Scientist: How does a nanobody grip a mostly helical surface where greasy side chains lie among charged ones? It has to cover the hydrocarbon without leaving a buried charge unpartnered. The target is a carbonic anhydrase from Parvibaculum.

The target sequence is: MDAIDSLIEGYRSFRAGTYKQNEERYQALAAKRQQPKALIIACCDSRADPAMVFSADPGELFVVRNVANLVPPYQPDSHYHGTSAALEFGVKGLEIADIIVMGHAGCGGIEALYEAGCGHPPEGDFISNWMSLATGVETAIRTKHGDLEKPGLLRLMEQGAVVQSLDMLRTFPFIAEREKAGKLRLHGWFYGIGTGILSIYDPATERFDAVPE

The starting nanobody is: QVQLVESGGGLVQAGDSLRLACAASGILEFINSMGWFRQAPGKEREYIARITLSDGKTYYADSVKGRYTISRDNAKNTAYLQMNSLKPEDTANYYCAAMRFPFPSEGPAFYTYWGQGTQVTVSS

Colleague: Every structure and outcome here is computed, not measured. Numbering runs sequentially along each chain, with no antibody scheme. Each variant edits the nanobody and is compared with the incumbent, the best design so far.

Scientist: What happens with Leu28 to Gly, in CDR1?

Colleague: Predicted affinity falls sharply. Leu28 makes a backbone hydrogen bond to the target's Lys144, whereas glycine only grazes Lys144 and Glu206. Some contacts appear elsewhere, but the binder's Ile31 loses its backbone bond to Lys144, and its Phe101 leaves the target's Val163 and Gln164. Glycine's flexibility may unsettle the loop and shift the pose.

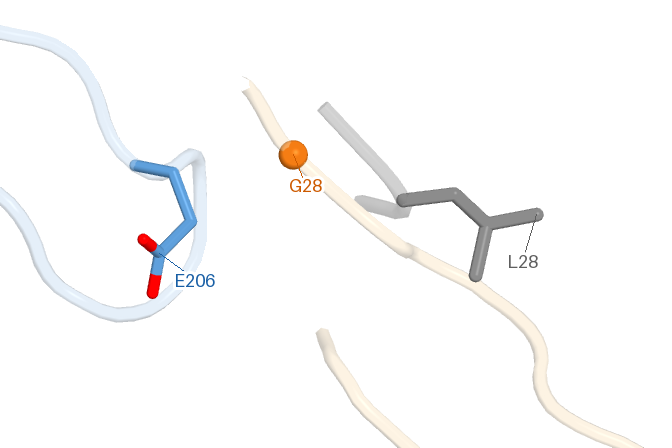
Leu28 to Gly near target Glu206, with the old binder laid onto the new pose, the old side chain gray, the new residue orange and the target blue. The close-ups each come from a single predicted structure, whose polar contacts are dashed; a bond that most other predictions lack is treated as absent in the text.

Scientist: And Asn32 to Asp, in the same loop?

Colleague: Predicted affinity is essentially unchanged, so the starting design stays. Asn32 rests on the target's Ala140 and hydrogen-bonds to Lys144. Aspartate keeps the Ala140 contact and forms a salt bridge with the lysine. The cost of stripping water from a charge may cancel that gain.

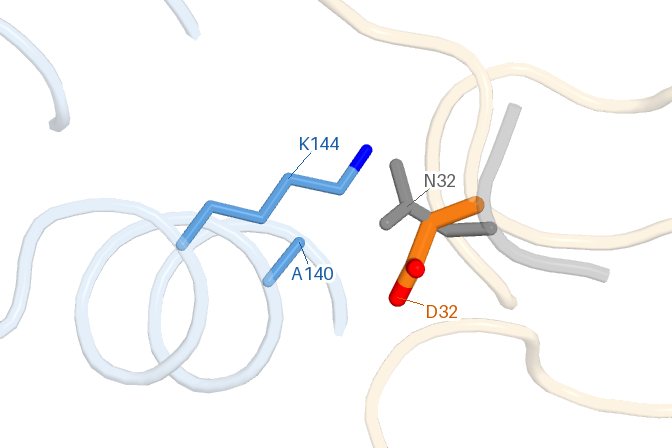
Asn32 to Asp, with target Ala140 and Lys144.

Scientist: How does Ala109 to Tyr fare in CDR3?

Colleague: It is expected to be a much weaker binder. Alanine sits against the target's Thr171, and with tyrosine no reliable pose emerges. The ring is plausibly too large for a spot that a methyl group fits.

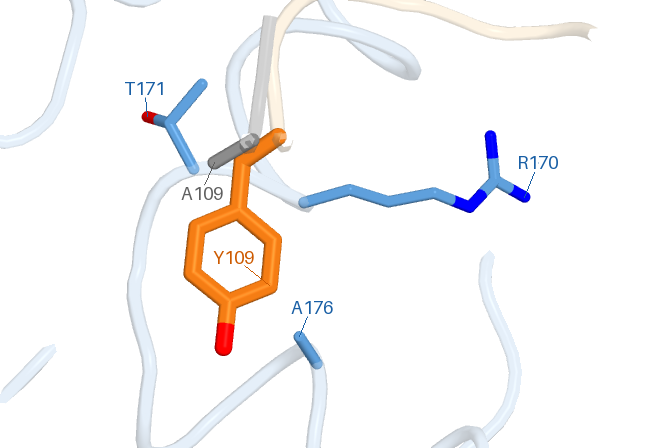
Ala109 to Tyr, with target Arg170, Thr171 and Ala176.

Scientist: What about Pro102 to Lys, also in CDR3?

Colleague: Predicted affinity drops steeply. Proline lies against the target's Gly136, where the lack of a side chain allows a close approach to the helix. The lysine variant has no trustworthy placement. Lost loop rigidity or a long, charged side chain in a tight space could be responsible.

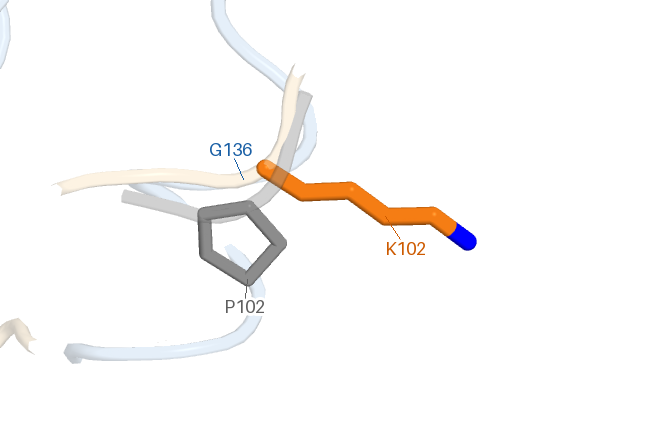
Pro102 to Lys, with target Gly136.

Scientist: What does Phe30 to Val do in CDR1?

Colleague: Predicted affinity rises, and this variant becomes the incumbent. Both side chains pack against the target's Glu206, so that contact needs no aromatic ring. The binder's framework residue Gln1 also gains a backbone-to-backbone hydrogen bond with the target's Ala204. Perhaps the smaller residue lets this edge settle better, though the glycine variant at position 28 forms that bond too, so it is no guarantee.

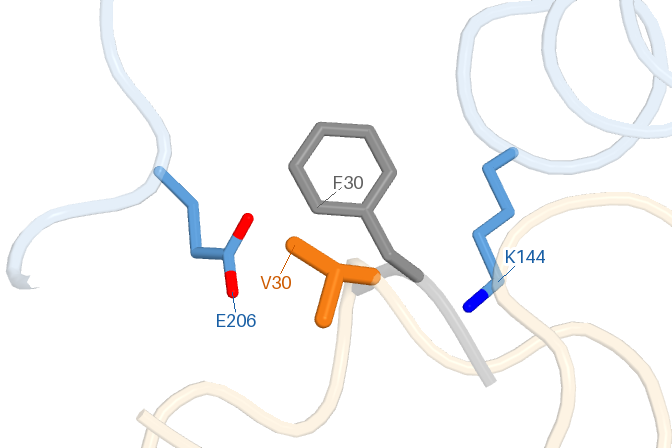
Phe30 to Val, with target Lys144 and Glu206.

Scientist: With Val30 in place, what comes of Arg100 to Tyr in CDR3?

Colleague: That variant is expected to be a far weaker binder. Arg100 packs on the target's Val163, forms salt bridges with Asp167 and Glu206, and hydrogen-bonds to Tyr201, despite the like charge of Arg170 nearby. Tyrosine yields no dependable pose. It offers bulk and a hydroxyl, but presumably cannot satisfy the acids as a positive charge does.

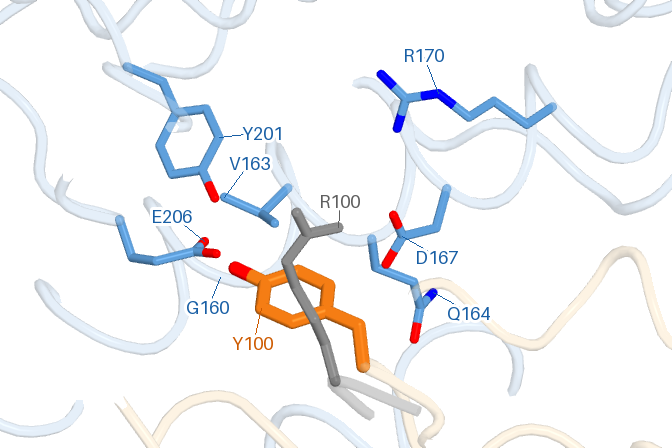
Arg100 to Tyr laid onto the earlier pose, with target residues including Val163, Asp167, Arg170, Tyr201 and Glu206.

Scientist: And Ile31 to Tyr, in CDR1?

Colleague: Here predicted affinity falls. Ile31 bonds to the target's Lys144 through its backbone, while tyrosine makes no consistent target contact. The Gln1 bond also disappears, and the binder's Ile27 comes off the target's Thr205 and Glu206. This suggests that the side chain helps position the loop.

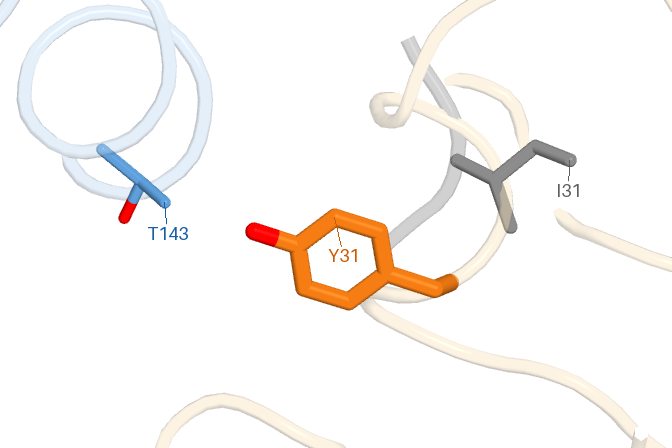
Ile31 to Tyr near target Thr143, with the old binder laid onto the new pose.

Scientist: How about Ile31 to Leu?

Colleague: A weaker binder is expected. Leucine also loses the backbone bond and finds no lasting contact. The binder's Asn32 lets go of the target's Ala140 and Lys144, and its Ser54 leaves Thr143. Since leucine is an isomer of isoleucine, shape seems to matter, perhaps the branch next to the backbone.

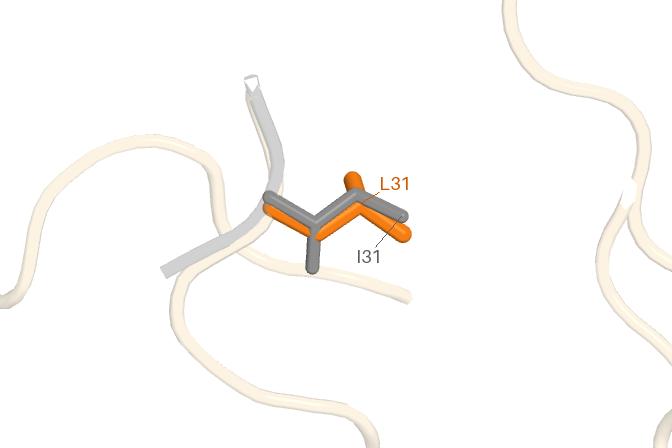
Ile31 to Leu, with no target residue close enough to be drawn.

Scientist: Where does Leu28 to Val lead?

Colleague: To a rise in predicted affinity, so Val28 joins Val30 in the incumbent. In the Val30 design, Leu28 only brushes the target's Lys144, and valine does the same. The new contact is over in CDR3, a hydrogen bond from the binder's Thr112 to the target's Asp167. Local contacts don't explain the gain. Valine may restrain the loop where glycine would loosen it.

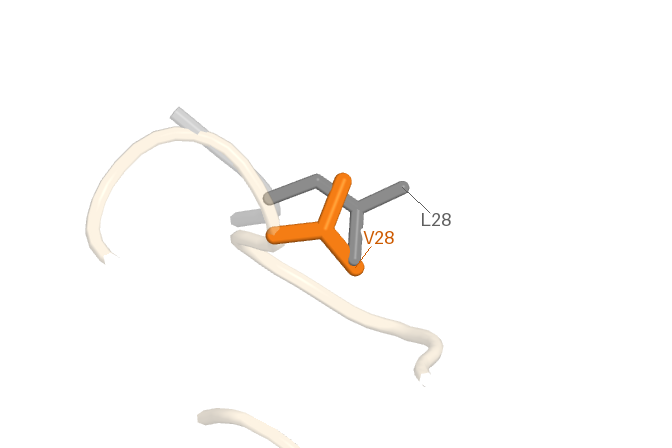
Leu28 to Val, with no target residue near enough to be drawn.

Scientist: What is the outcome for Arg100 to Gly?

Colleague: Predicted affinity falls a long way. Glycine has no side chain to cover the target's Val163 or pair with Asp167 and Glu206, and the complex cannot be placed with confidence. Any relief from repulsion by the target's Arg170 apparently fails to compensate.

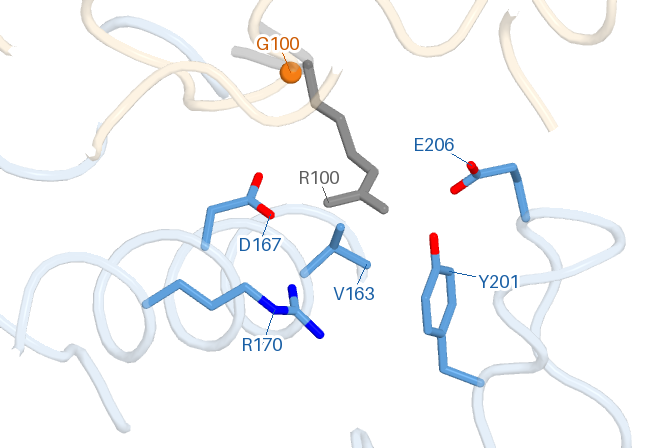
Arg100 to Gly laid onto the earlier pose, with target Val163, Asp167, Arg170, Tyr201 and Glu206.

Scientist: And Arg100 to Thr?

Colleague: It too is expected to be a much weaker binder, again without a reliable pose. Threonine is polar, but short and neutral. Like tyrosine and glycine, it cannot form arginine's salt bridges, which points to a need for positive charge with reach.

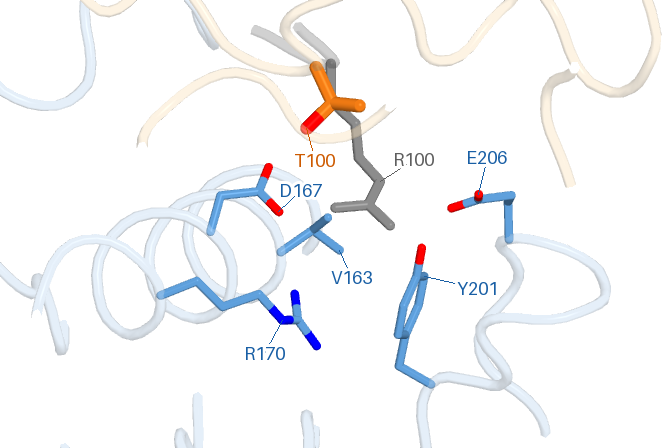
Arg100 to Thr laid onto the earlier pose, with target Val163, Asp167, Arg170, Tyr201 and Glu206.

Scientist: What happens with Phe110 to Ile, in CDR3?

Colleague: Predicted affinity holds about level, and the incumbent keeps Phe110. The ring lies on the target's Pro73, Met168 and Thr171. Isoleucine keeps Met168 and Thr171 but trades Pro73 for Asp167. Nonpolar bulk seems sufficient here, aromatic or not.

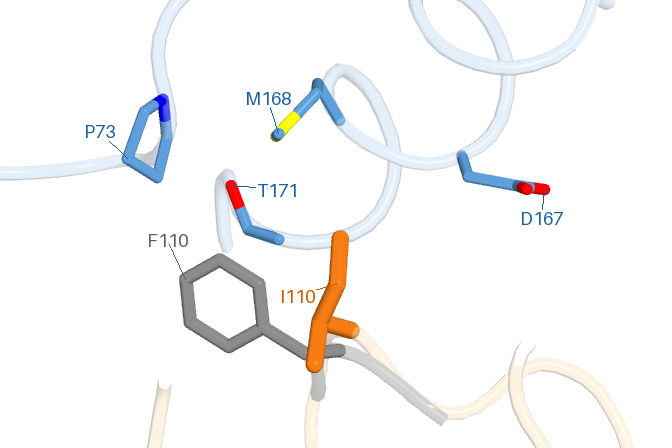
Phe110 to Ile, with target Pro73, Asp167, Met168 and Thr171.

Scientist: How does Ser54 to Val do in CDR2?

Colleague: It is expected to bind about as well, so Ser54 stays. Either residue rests against the target's Thr143, suggesting that the serine hydroxyl is dispensable. The binder's Phe101 picks up a contact with the target's Ile141, to no evident benefit.

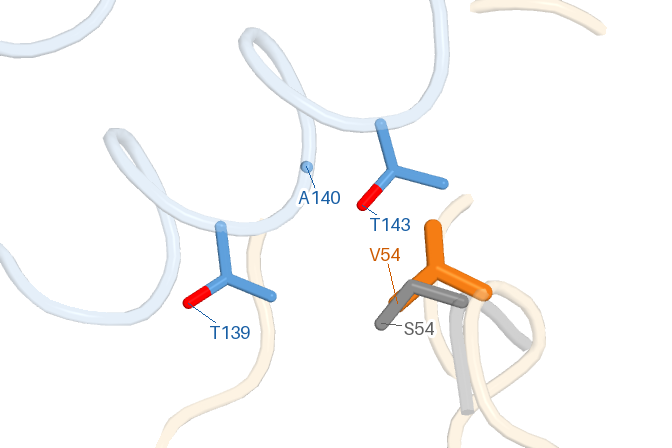
Ser54 to Val, with target Thr139, Ala140 and Thr143.

Scientist: What about Asn32 to His?

Colleague: Predicted affinity falls. Histidine still touches the target's Ala140 but loses the hydrogen bond to Lys144. The binder's Ile31 loses its own bond to that lysine, and Ser54 parts from the target's Thr143. Asparagine and aspartate both present an oxygen to the lysine, and the bulkier ring probably cannot match their geometry.

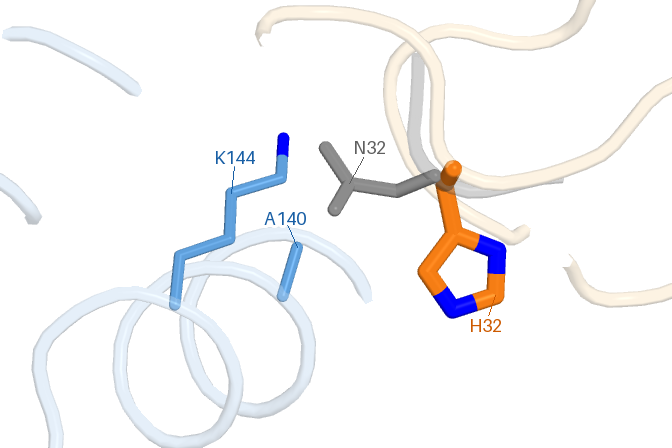
Asn32 to His, with target Ala140 and Lys144.

Scientist: And Phe103 to Leu, in CDR3?

Colleague: This is expected to be a weaker binder. Phenylalanine spans the target's Pro73, Leu133 and Met168, whereas leucine reaches only Met168. It is still greasy, but seemingly too small to cover the patch.

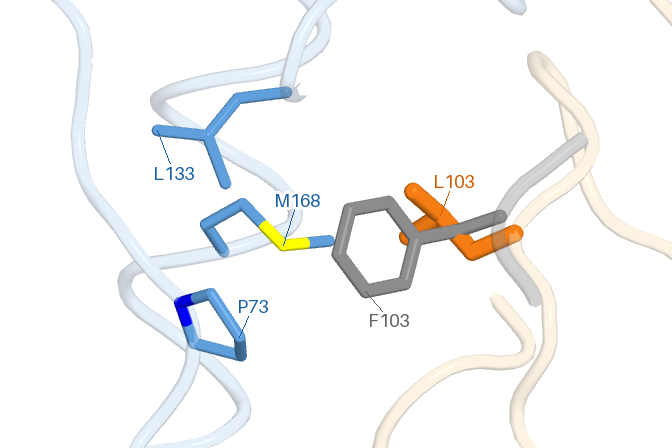
Phe103 to Leu, with target Pro73, Leu133 and Met168.

Scientist: What does Ile31 to Gln give?

Colleague: A large fall in predicted affinity. Glutamine loses the backbone bond to the target's Lys144 and holds no stable contact. The binder's Glu29 also loses its backbone bond to that lysine, while Ile27 leaves the target's Thr205 and Val30 leaves Glu206. As with tyrosine and leucine, the damage spreads, consistent with isoleucine shaping CDR1.

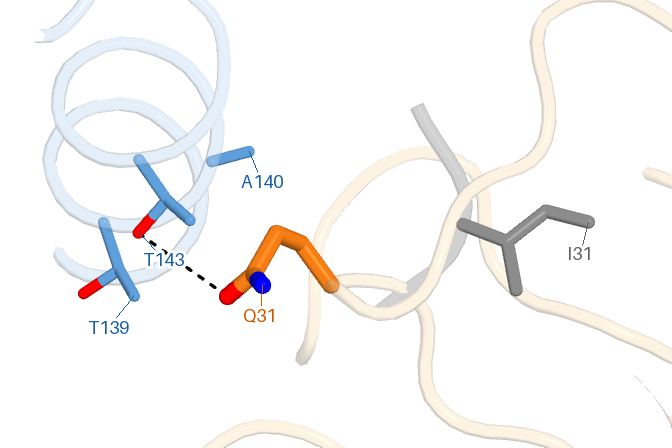
Ile31 to Gln near target Thr139, Ala140 and Thr143, with the old binder laid onto the new pose.

Scientist: Which design comes out best overall?

Colleague: The one carrying Phe30 to Val and Leu28 to Val. It is expected to be a much stronger binder than the start, and its interface is modelled with confidence.

Its sequence is: QVQLVESGGGLVQAGDSLRLACAASGIVEVINSMGWFRQAPGKEREYIARITLSDGKTYYADSVKGRYTISRDNAKNTAYLQMNSLKPEDTANYYCAAMRFPFPSEGPAFYTYWGQGTQVTVSS

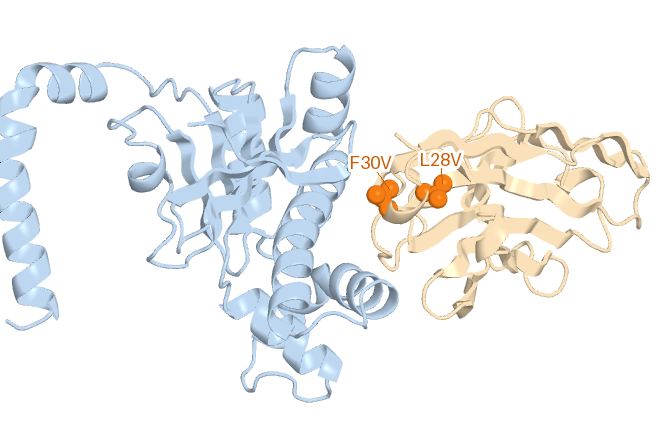
The whole final complex, with the target pale blue, the binder pale orange and the side chains that differ from the start as orange spheres.

Scientist: So what does this target want from a binder?

Colleague: In CDR3, the predictions favor arginine at 100, pairing with the target's Asp167 and Glu206, and a broad ring at 103 over Pro73, Leu133 and Met168. They favor keeping Pro102 and a small residue at 109, while 110 accepts phenylalanine or isoleucine. The binder's Phe101 packs widely between the target's helices, though no variant tests it.

In CDR1, they favor valine at 28 and 30, isoleucine at 31, and asparagine or aspartate at 32, with the loop presenting backbone and side-chain oxygens to the target's Lys144. Position 54 in CDR2 tolerates serine or valine. The predictions argue against neutral replacements for Arg100, glycine at 28, histidine at 32, lysine at 102, a smaller side chain at 103, bulk at 109, and even a conservative swap at 31.